What a small β-rich binder needs on the helical face of an FMN reductase

The surface this binder covers is a mixed one. Most of it is the exposed side of a helix, where acidic and basic residues alternate with small and greasy ones, and loops at the edges add leucines, a proline, an arginine and a tryptophan. A binder here has to satisfy charge and bury oily surface at the same time. The target is the NADPH-dependent FMN reductase from Aquitalea magnusonii, and the binder is a 94-residue miniprotein that meets it mainly through β-strands. Everything said here about structure and binding comes from computer prediction, not from experiment.

Target sequence: MKQLLIVYASQTGHTLQLVDALCLPLLPLCAELHIHRLPAAEAGLDDLLAADAIVLATPENFGYMAGKVKDFFDRTYYPAQGKTEGLPYLMLVSAGNDGLGALQAMRRIACGYGWKEVLPPLLAQGEVLPQHRERAMELGELLAAGMLVGRW
Starting binder sequence: SRRREERRERILRRLRAVVEELRRKYGPNVRLYVVGESEDSIRVMFLIRYRGKIIPLVDAEVGEDDEDDEATLEVEGNVARFTYKGETWVRVLN

Structure prediction before any mutation:
């Protein structure tokens, strides 16, 4: 059974729309794939150590990731050292602006863990549009496929 | 640029032909995704599903100068082999 951890924060529902879309094509895979979807405040080290891939989903707040996502990193970084190298990850960002602050900050932290950026991030600037949801579905499907066939 | 977009479309047209040939011969769900671009190439992934299993997830950089667009899927017993651009992916079917 492969474990997909989704750590998210959302205030206005935009990020949740992306997470919902990412998860939708994965529901038929429940015999082979477990989706562990947690608010960042509730995700911890045990969840991270059990994951075969992680999705980080956050709005960009003040040019940065949501504080609860940063707190997840603060709580898990040192206890996870040497234990999650090579972990596949994917970022979903909703933003009023370009979202680059959140993306770059998370990428730097992920590099410190030794995680592997296996797919490009999704940035939804402004309202979450049908094309953003469609892209989230594609990325979810590709992430899961690579997990199941051992591509990552 | 317009030249970059035209080159991208020529590459995609070749890849769609590969996908259509696979669908014609084997009938499985075959999907093609553009996931990025570099200098003179595009990064693509395609997902082939056969008898309820994901056979390969192909992750390739494809340029206009690439001439080997042939893809094959061979199934013997419960073993599927997919070959594309000199690489082979193998999956045991249950």
């Amino acid at each position: 059974m492969k474990q997909l951890l989704i750590v998210y924060a959302s205030q206005t529902g935009h990020t949740l729309q992306l997470v919902d879309a990412l998860c939708l094509p994965l529901l038929p895979l429940c015999a082979e794939l477990h989706i562990h979807r947690l608010p960042a405040a509730e995700a911890g080290l045990d969840d991270l150590l059990a994951a075969d891939a992680i999705v980080l989903a956050t709005p960009e707040n003040f040019g940065y990731m949501a504080g609860k996502v940063k707190d997840f990193f603060d709580r898990t970084y040192y206890p996870a050292q040497g234990k999650t190298e090579g972990l596949p990850y994917l970022m979903l960002v909703s933003a009023g602006n370009d979202g680059l602050g959140a993306l770059q900050a998370m990428r730097r932290i992920a590099c410190g863990y030794g995680w592997k950026e296996v797919l490009p991030p999704l940035l939804a600037q402004g309202e979450v549009l049908p094309q953003h949801r469609e892209r989230a579905m594609e990325l979810g499907e590709l992430l899961a496929a690579g997990m199941l066939v051992g591509r990552w | 640029s317009r030249r970059r977009e035209e080159r991208r479309e020529r590459i995609l047209r070749r890849l769609r032909a590969v996908v259509e040939e696979l669908r014609r011969k084997y009938g499985p769900n075959v999907r093609l995704y553009v996931v990025g671009e570099s200098e003179d190439s595009i990064r693509v992934m395609f997902l082939i599903r056969y008898r309820g299993k994901i056979i390969p997830l192909v992750d390739a950089e494809v340029g206009e100068d690439d001439e080997d667009d042939e893809a094959t899927l061979e199934v013997e017993g419960n073993v599927a082999r997919f070959t594309y651009k000199g690489e082979t992916w193998v999956r045991v079917l249950n």

In the starting design, strand 1 of the binder lies along the target's helix. Binder Arg31 forms a salt bridge with target Glu141, Tyr33 rests against Glu138 and Leu142 and hydrogen-bonds to Glu141, the backbone of Val34 hydrogen-bonds to Arg135, and Val35 covers Pro120. On strand 2, Arg43 hydrogen-bonds to the backbone of Val118, and Met45 sits among Leu119, Leu142 and Trp152. On strand 3, Ile54 meets Ala145 and Val149, Leu57 meets Ala145, Arg151 and Trp152, and Asp59 pairs with Arg151.

The first trial combines Tyr33→Phe on strand 1 with Arg91→Trp on strand 6. It ranks level with the starting design, which stays the best design so far. Phe33 keeps the contacts with Glu138 and Leu142 but loses the hydrogen bond to Glu141. Arg91 only grazes Glu32, Leu148 and Val149, and Trp91 holds nothing steadily. Perhaps the aromatic ring matters more at 33 than the hydroxyl does.

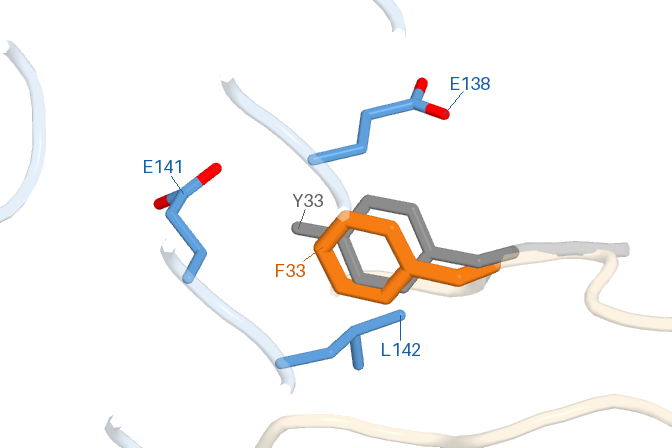
The Tyr33→Phe mutation beside target residues Glu138, Glu141 and Leu142, with the old side chain in gray, the new one in orange and the target's residues in blue. Dashes in these pictures mark polar contacts in a single prediction; the description keeps to bonds found in a majority of the models.

The next trial pairs Tyr33→Phe with Asp59→Met on strand 3. It ranks far lower, so the starting design is still the one to beat. The model no longer places this binder with confidence, so its new contacts can't be read. What is at stake at 59 is the salt bridge to Arg151, and methionine, being uncharged, can't replace it. That may contribute, though the two mutations are not separated.

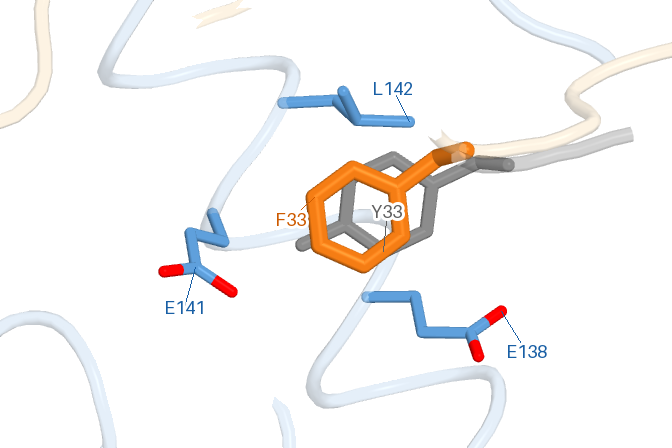
Tyr33→Phe, with the variant laid onto the earlier design's pose, near target Glu138, Glu141 and Leu142.

Then come Leu47→Tyr on strand 2 and Leu57→Phe on strand 3. The pair is expected to reduce affinity, and the starting design remains in place. Leu47 only brushes Glu141 and Ala145, whereas Leu57 is well seated against Ala145, Arg151 and Trp152. With no reliable pose for the variant, the likeliest reading is that two bulkier aromatic side chains fit poorly here.

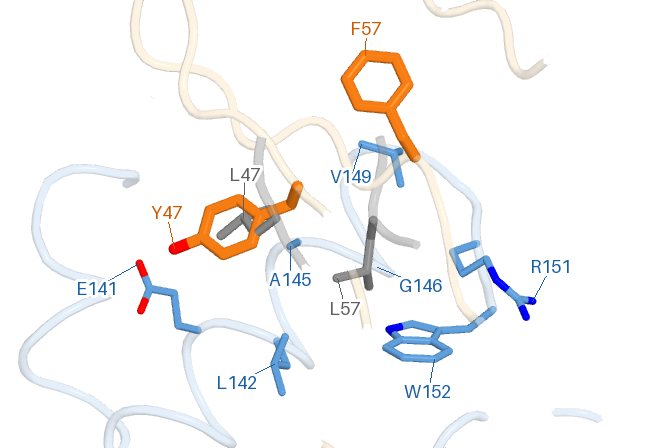
Leu57→Phe and Leu47→Tyr, with the variant laid onto the earlier design's pose, near target Glu141, Ala145, Arg151 and Trp152.

Four mutations arrive together in the following trial: Tyr33→Phe, Met45→Phe, Ile55→Val and Pro56→Ala. This version scores far above the start and becomes the best design so far. Phe33 again keeps Glu138 and Leu142, and Phe45 keeps all three of methionine's partners, Leu119, Leu142 and Trp152. Val55 gains a light touch on Val149, while residue 56 has no steady contact before or after. An aromatic, nonpolar side chain at 45 plausibly suits that oily patch, but the trial can't say which mutation earns the gain.

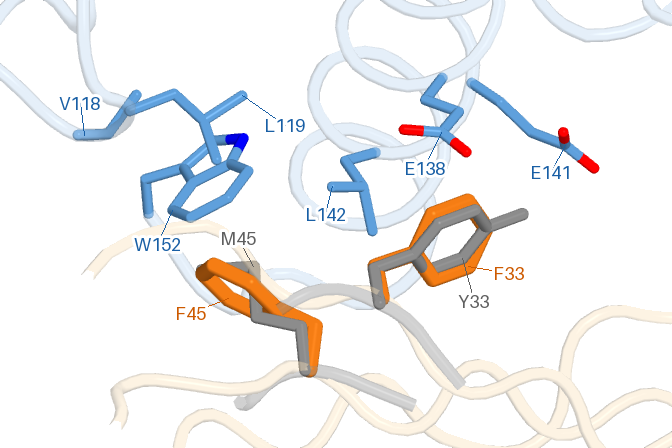
Met45→Phe and Tyr33→Phe beside target Leu119, Glu138, Leu142 and Trp152.

On that new background, the next trial makes Val35→Arg, Val55→Tyr, Leu57→Asp and Asp59→Trp. It is predicted to diminish binding severely, and the best design so far is unchanged. Before the change, Val35 covers Pro120, Val55 grazes Val149, Leu57 fills the space by Ala145, Arg151 and Trp152, and Asp59 pairs with Arg151. The variant has no dependable pose. A charged aspartate is a poor stand-in for leucine beside alanine and tryptophan, which may be part of the trouble.

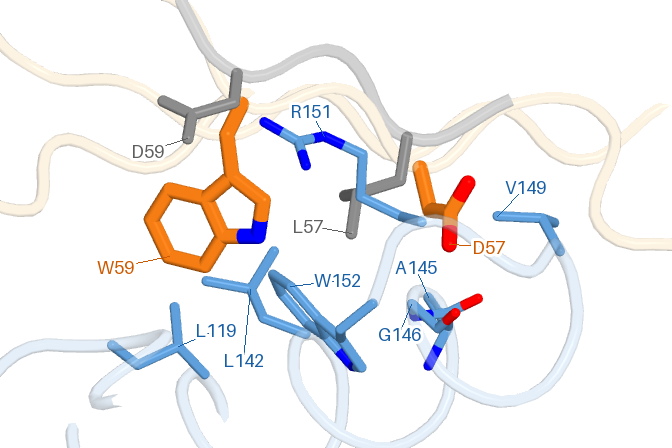
Leu57→Asp and Asp59→Trp, with the variant laid onto the earlier design's pose, near target Ala145, Val149, Arg151 and Trp152.

Another foursome follows: Arg31→Asn, Phe33→Trp, Leu57→Asp and Asp59→Trp. It also ranks far lower, and the best design so far holds. Again the binder can't be placed reliably. The contacts put at risk are Arg31 with Glu141, Phe33 with Glu138 and Leu142, and the same strand 3 pair as before. Asparagine carries no charge to offer Glu141, one probable cost among several that can't be told apart.

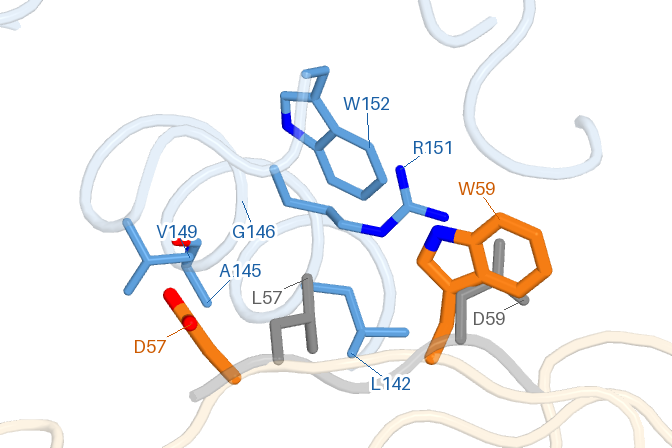
Leu57→Asp and Asp59→Trp, with the variant laid onto the earlier design's pose, near target Ala145, Arg151 and Trp152.

The next set is Arg31→Glu, Leu47→Ile, Asp59→Thr and Arg91→Pro. It scores far below the best design so far, which is kept. In that design Arg31 pairs with Glu141, Leu47 leans on Glu141, Asp59 pairs with Arg151, and Arg91 forms a salt bridge with Glu32. The variant's pose is uncertain. Glutamate at 31 would set negative against negative at Glu141, a likely penalty, although the other three changes could matter as well.

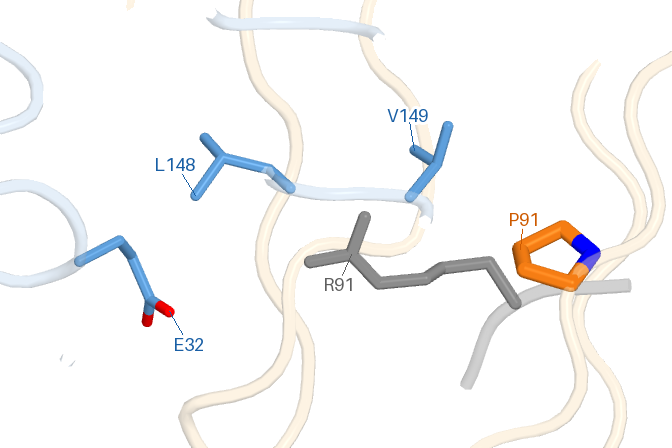
Arg91→Pro near target Glu32, Leu148 and Val149.

Next, Phe33→Glu and Phe45→Gly are tried together. The pair is expected to reduce affinity greatly, and the best design so far stands. Phe33 lies against Glu138 and Leu142, and Phe45 against Leu119, Leu142 and Trp152; no trustworthy pose shows what replaces them. Both mutations remove an aromatic ring from the oily part of the site, which probably strips away much of the buried surface.

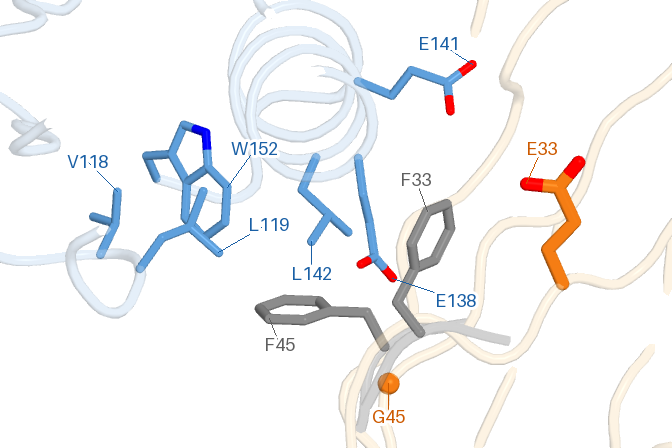
Phe45→Gly and Phe33→Glu near target Leu119, Glu138, Leu142 and Trp152.

Two charged residues are then replaced, through Asp59→Met and Arg91→Trp. This version ranks higher and becomes the best design so far. The contacts don't explain why. Met59 merely grazes Arg151 where Asp59 had a salt bridge, and Trp91 has no steady partner where Arg91 had Glu32. Elsewhere, Ile54 trades Val149 for Leu29, Val35 lets go of Pro120, and Arg43 loses its bond to the backbone of Val118. Asp59→Met did badly earlier beside Tyr33→Phe, so its effect seems to depend on the surrounding sequence.

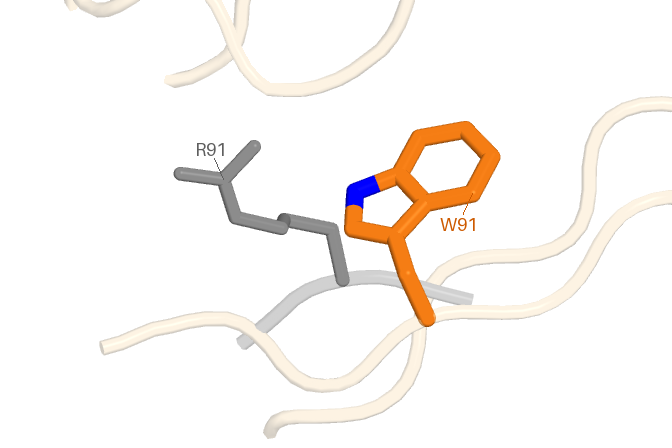
Arg91→Trp, with the old binder laid onto the new pose; no target residue is close enough to be drawn.

The next trial joins Arg31→Tyr with Ala56→Gly. It is predicted to diminish binding by a large margin, leaving the best design so far as it was. Tyr31 finds no steady contact, so the salt bridge with Glu141 is gone, while residue 56 grazes Val149 just as before. The lost charge pairing is the visible difference and a reasonable suspect, though the glycine isn't cleared.

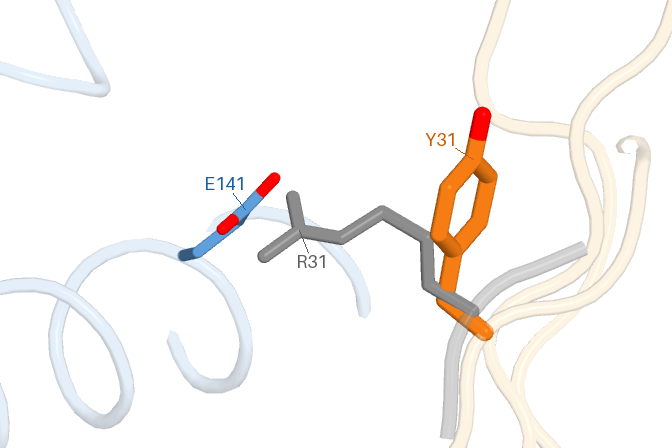
Arg31→Tyr beside target Glu141.

Leu47→Tyr returns, this time with Ala56→Ile. The combination ranks far lower and is not carried forward. Tyr47 shifts from Glu141 to Ala145, and Ile56 loses the light touch on Val149. Two neighbors suffer as well: Arg49 drops its salt bridge with Glu141, and Ile54 leaves Leu29. The added bulk may be disturbing the surrounding contacts.

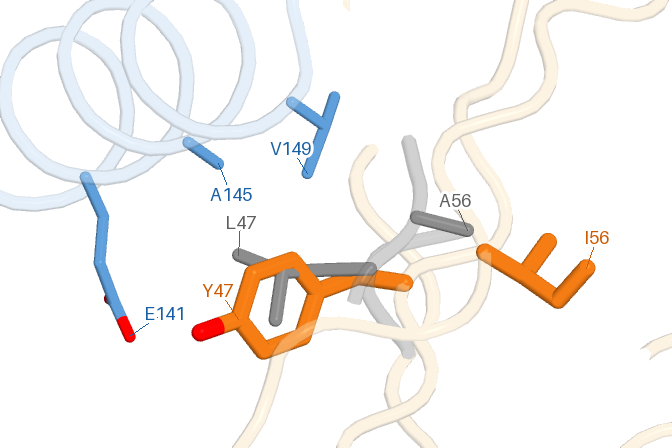
Leu47→Tyr and Ala56→Ile beside target Glu141, Ala145 and Val149.

Now the mutations move away from the target, to Asp68→Glu in a loop and Thr83→Arg on strand 5. Together they score above the previous version and give a new best design so far. Neither position has a steady target contact before or after, so the interface offers no explanation.

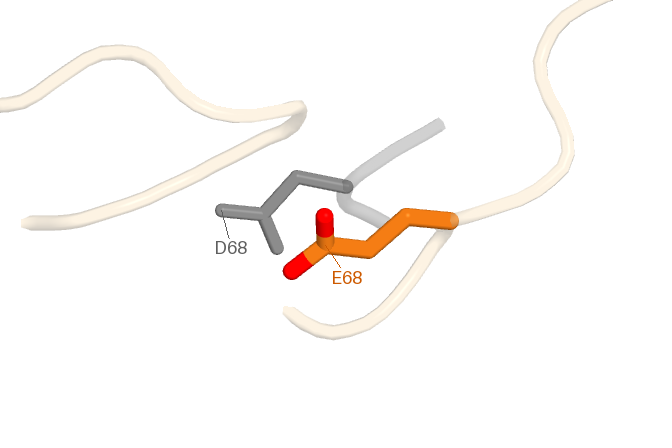
Asp68→Glu, with no target residue close enough to be drawn.

Back at the interface, four mutations are combined: Phe33→His, Val34→Ile, Phe45→Tyr and Leu57→Val. The result scores far below the best design so far, which is retained. Yet most contacts survive. His33, Tyr45 and the backbone of Ile34 keep their partners, and Val35 regains Pro120. The one loss is at 57, where the smaller valine gives up Trp152 and picks up Val149. That alone hardly accounts for so large a drop, so the cause stays open.

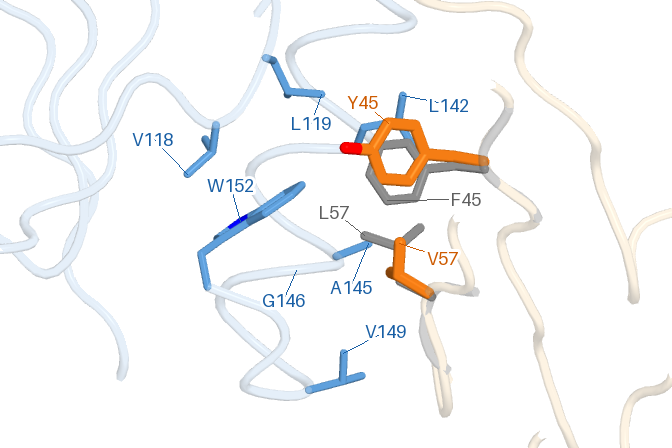
Leu57→Val and Phe45→Tyr near target Leu119, Leu142, Val149 and Trp152.

Phe33→Gln and Lys53→Tyr come next. They are expected to reduce affinity strongly, and the best design so far doesn't change. Phe33 gives up its place against Glu138 and Leu142, and Lys53 its faint contact with Glu32, for a variant with no settled pose. Glutamine is polar and lacks a ring, so it probably covers Leu142 less well.

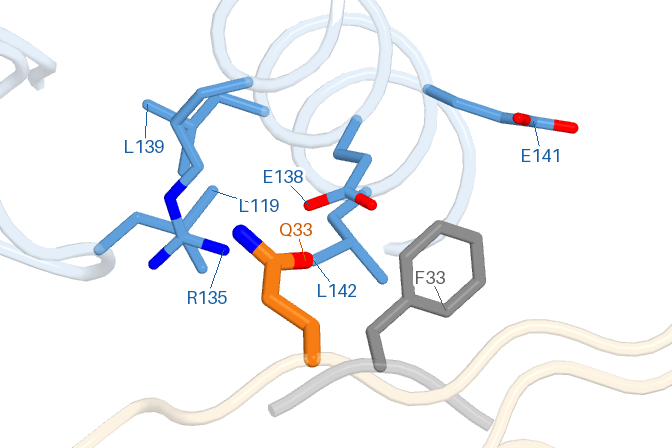
Phe33→Gln, with the variant laid onto the earlier design's pose, near target Glu138, Glu141 and Leu142.

The last trial brings Arg31→Ala, Leu47→Thr, Ala56→Glu and Leu57→Phe. It ranks far below the best design so far, and its pose can't be trusted. The contacts in play are Arg31 with Glu141, Leu47 with Glu141 and Ala145, Ala56 lightly with Val149, and Leu57 with Ala145, Arg151 and Trp152. Alanine can't supply the charge that Arg31 offers Glu141, which may be one cost among four changes.

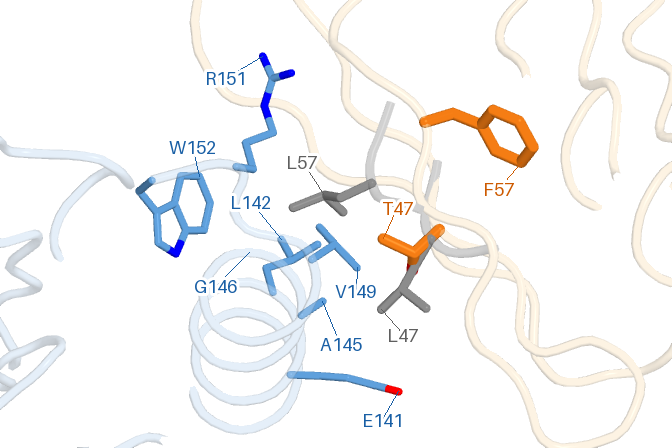
Leu57→Phe and Leu47→Thr, with the variant laid onto the earlier design's pose, near target Glu141, Ala145, Arg151 and Trp152.

The overall best is therefore the version with Asp68→Glu and Thr83→Arg, built on the two earlier gains. It ranks far above the start, and its interface is predicted with confidence.

Final binder sequence: SRRREERRERILRRLRAVVEELRRKYGPNVRLFVVGESEDSIRVFFLIRYRGKIVALVMAEVGEDDEEDEATLEVEGNVARFRYKGETWVWVLN

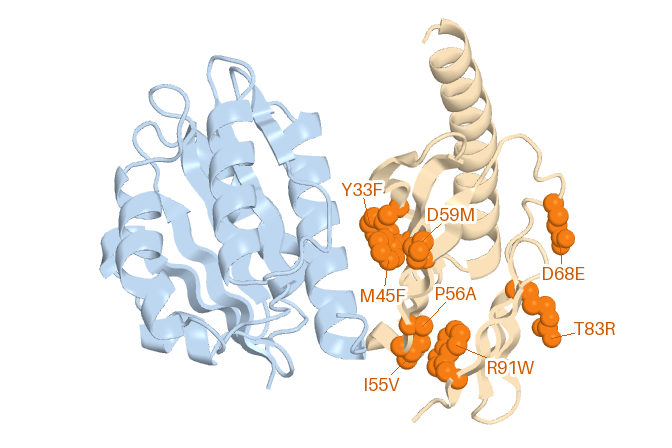
The whole final complex, with the target in pale blue, the binder in pale orange and the side chains that differ from the start as orange spheres.

What does this target want from a binder? The predictions favor a positive charge facing Glu141: Arg31 and Arg49 both pair with it in the final design, and every set that replaces Arg31 ranks far lower, though never with Arg31 changed alone. They favor phenylalanine at 33, against Glu138 and Leu142, and at 45, among Leu119, Leu142 and Trp152. Tryptophan, histidine, glutamine and glutamate at 33, and glycine and tyrosine at 45, all appear in losing combinations. Leucine looks best at 47, by Glu141 and Ala145, and at 57, by Ala145, Arg151 and Trp152; larger, smaller or polar substitutes there all come in sets that fall behind. Ile54 adds oily contact with Leu29 and Ala145, and the backbone of Val34 holds Arg135.

The edges are less clear. Salt bridges to Arg151 and Glu32 appear dispensable, since the final design has Met59 and Trp91 instead, but threonine or tryptophan at 59 and proline at 91 occur only in failing sets. The safest course the predictions suggest is to keep the arginines facing Glu141 and the greasy core intact, avoid putting acidic or polar side chains into that core, and test mutations singly where credit is still shared.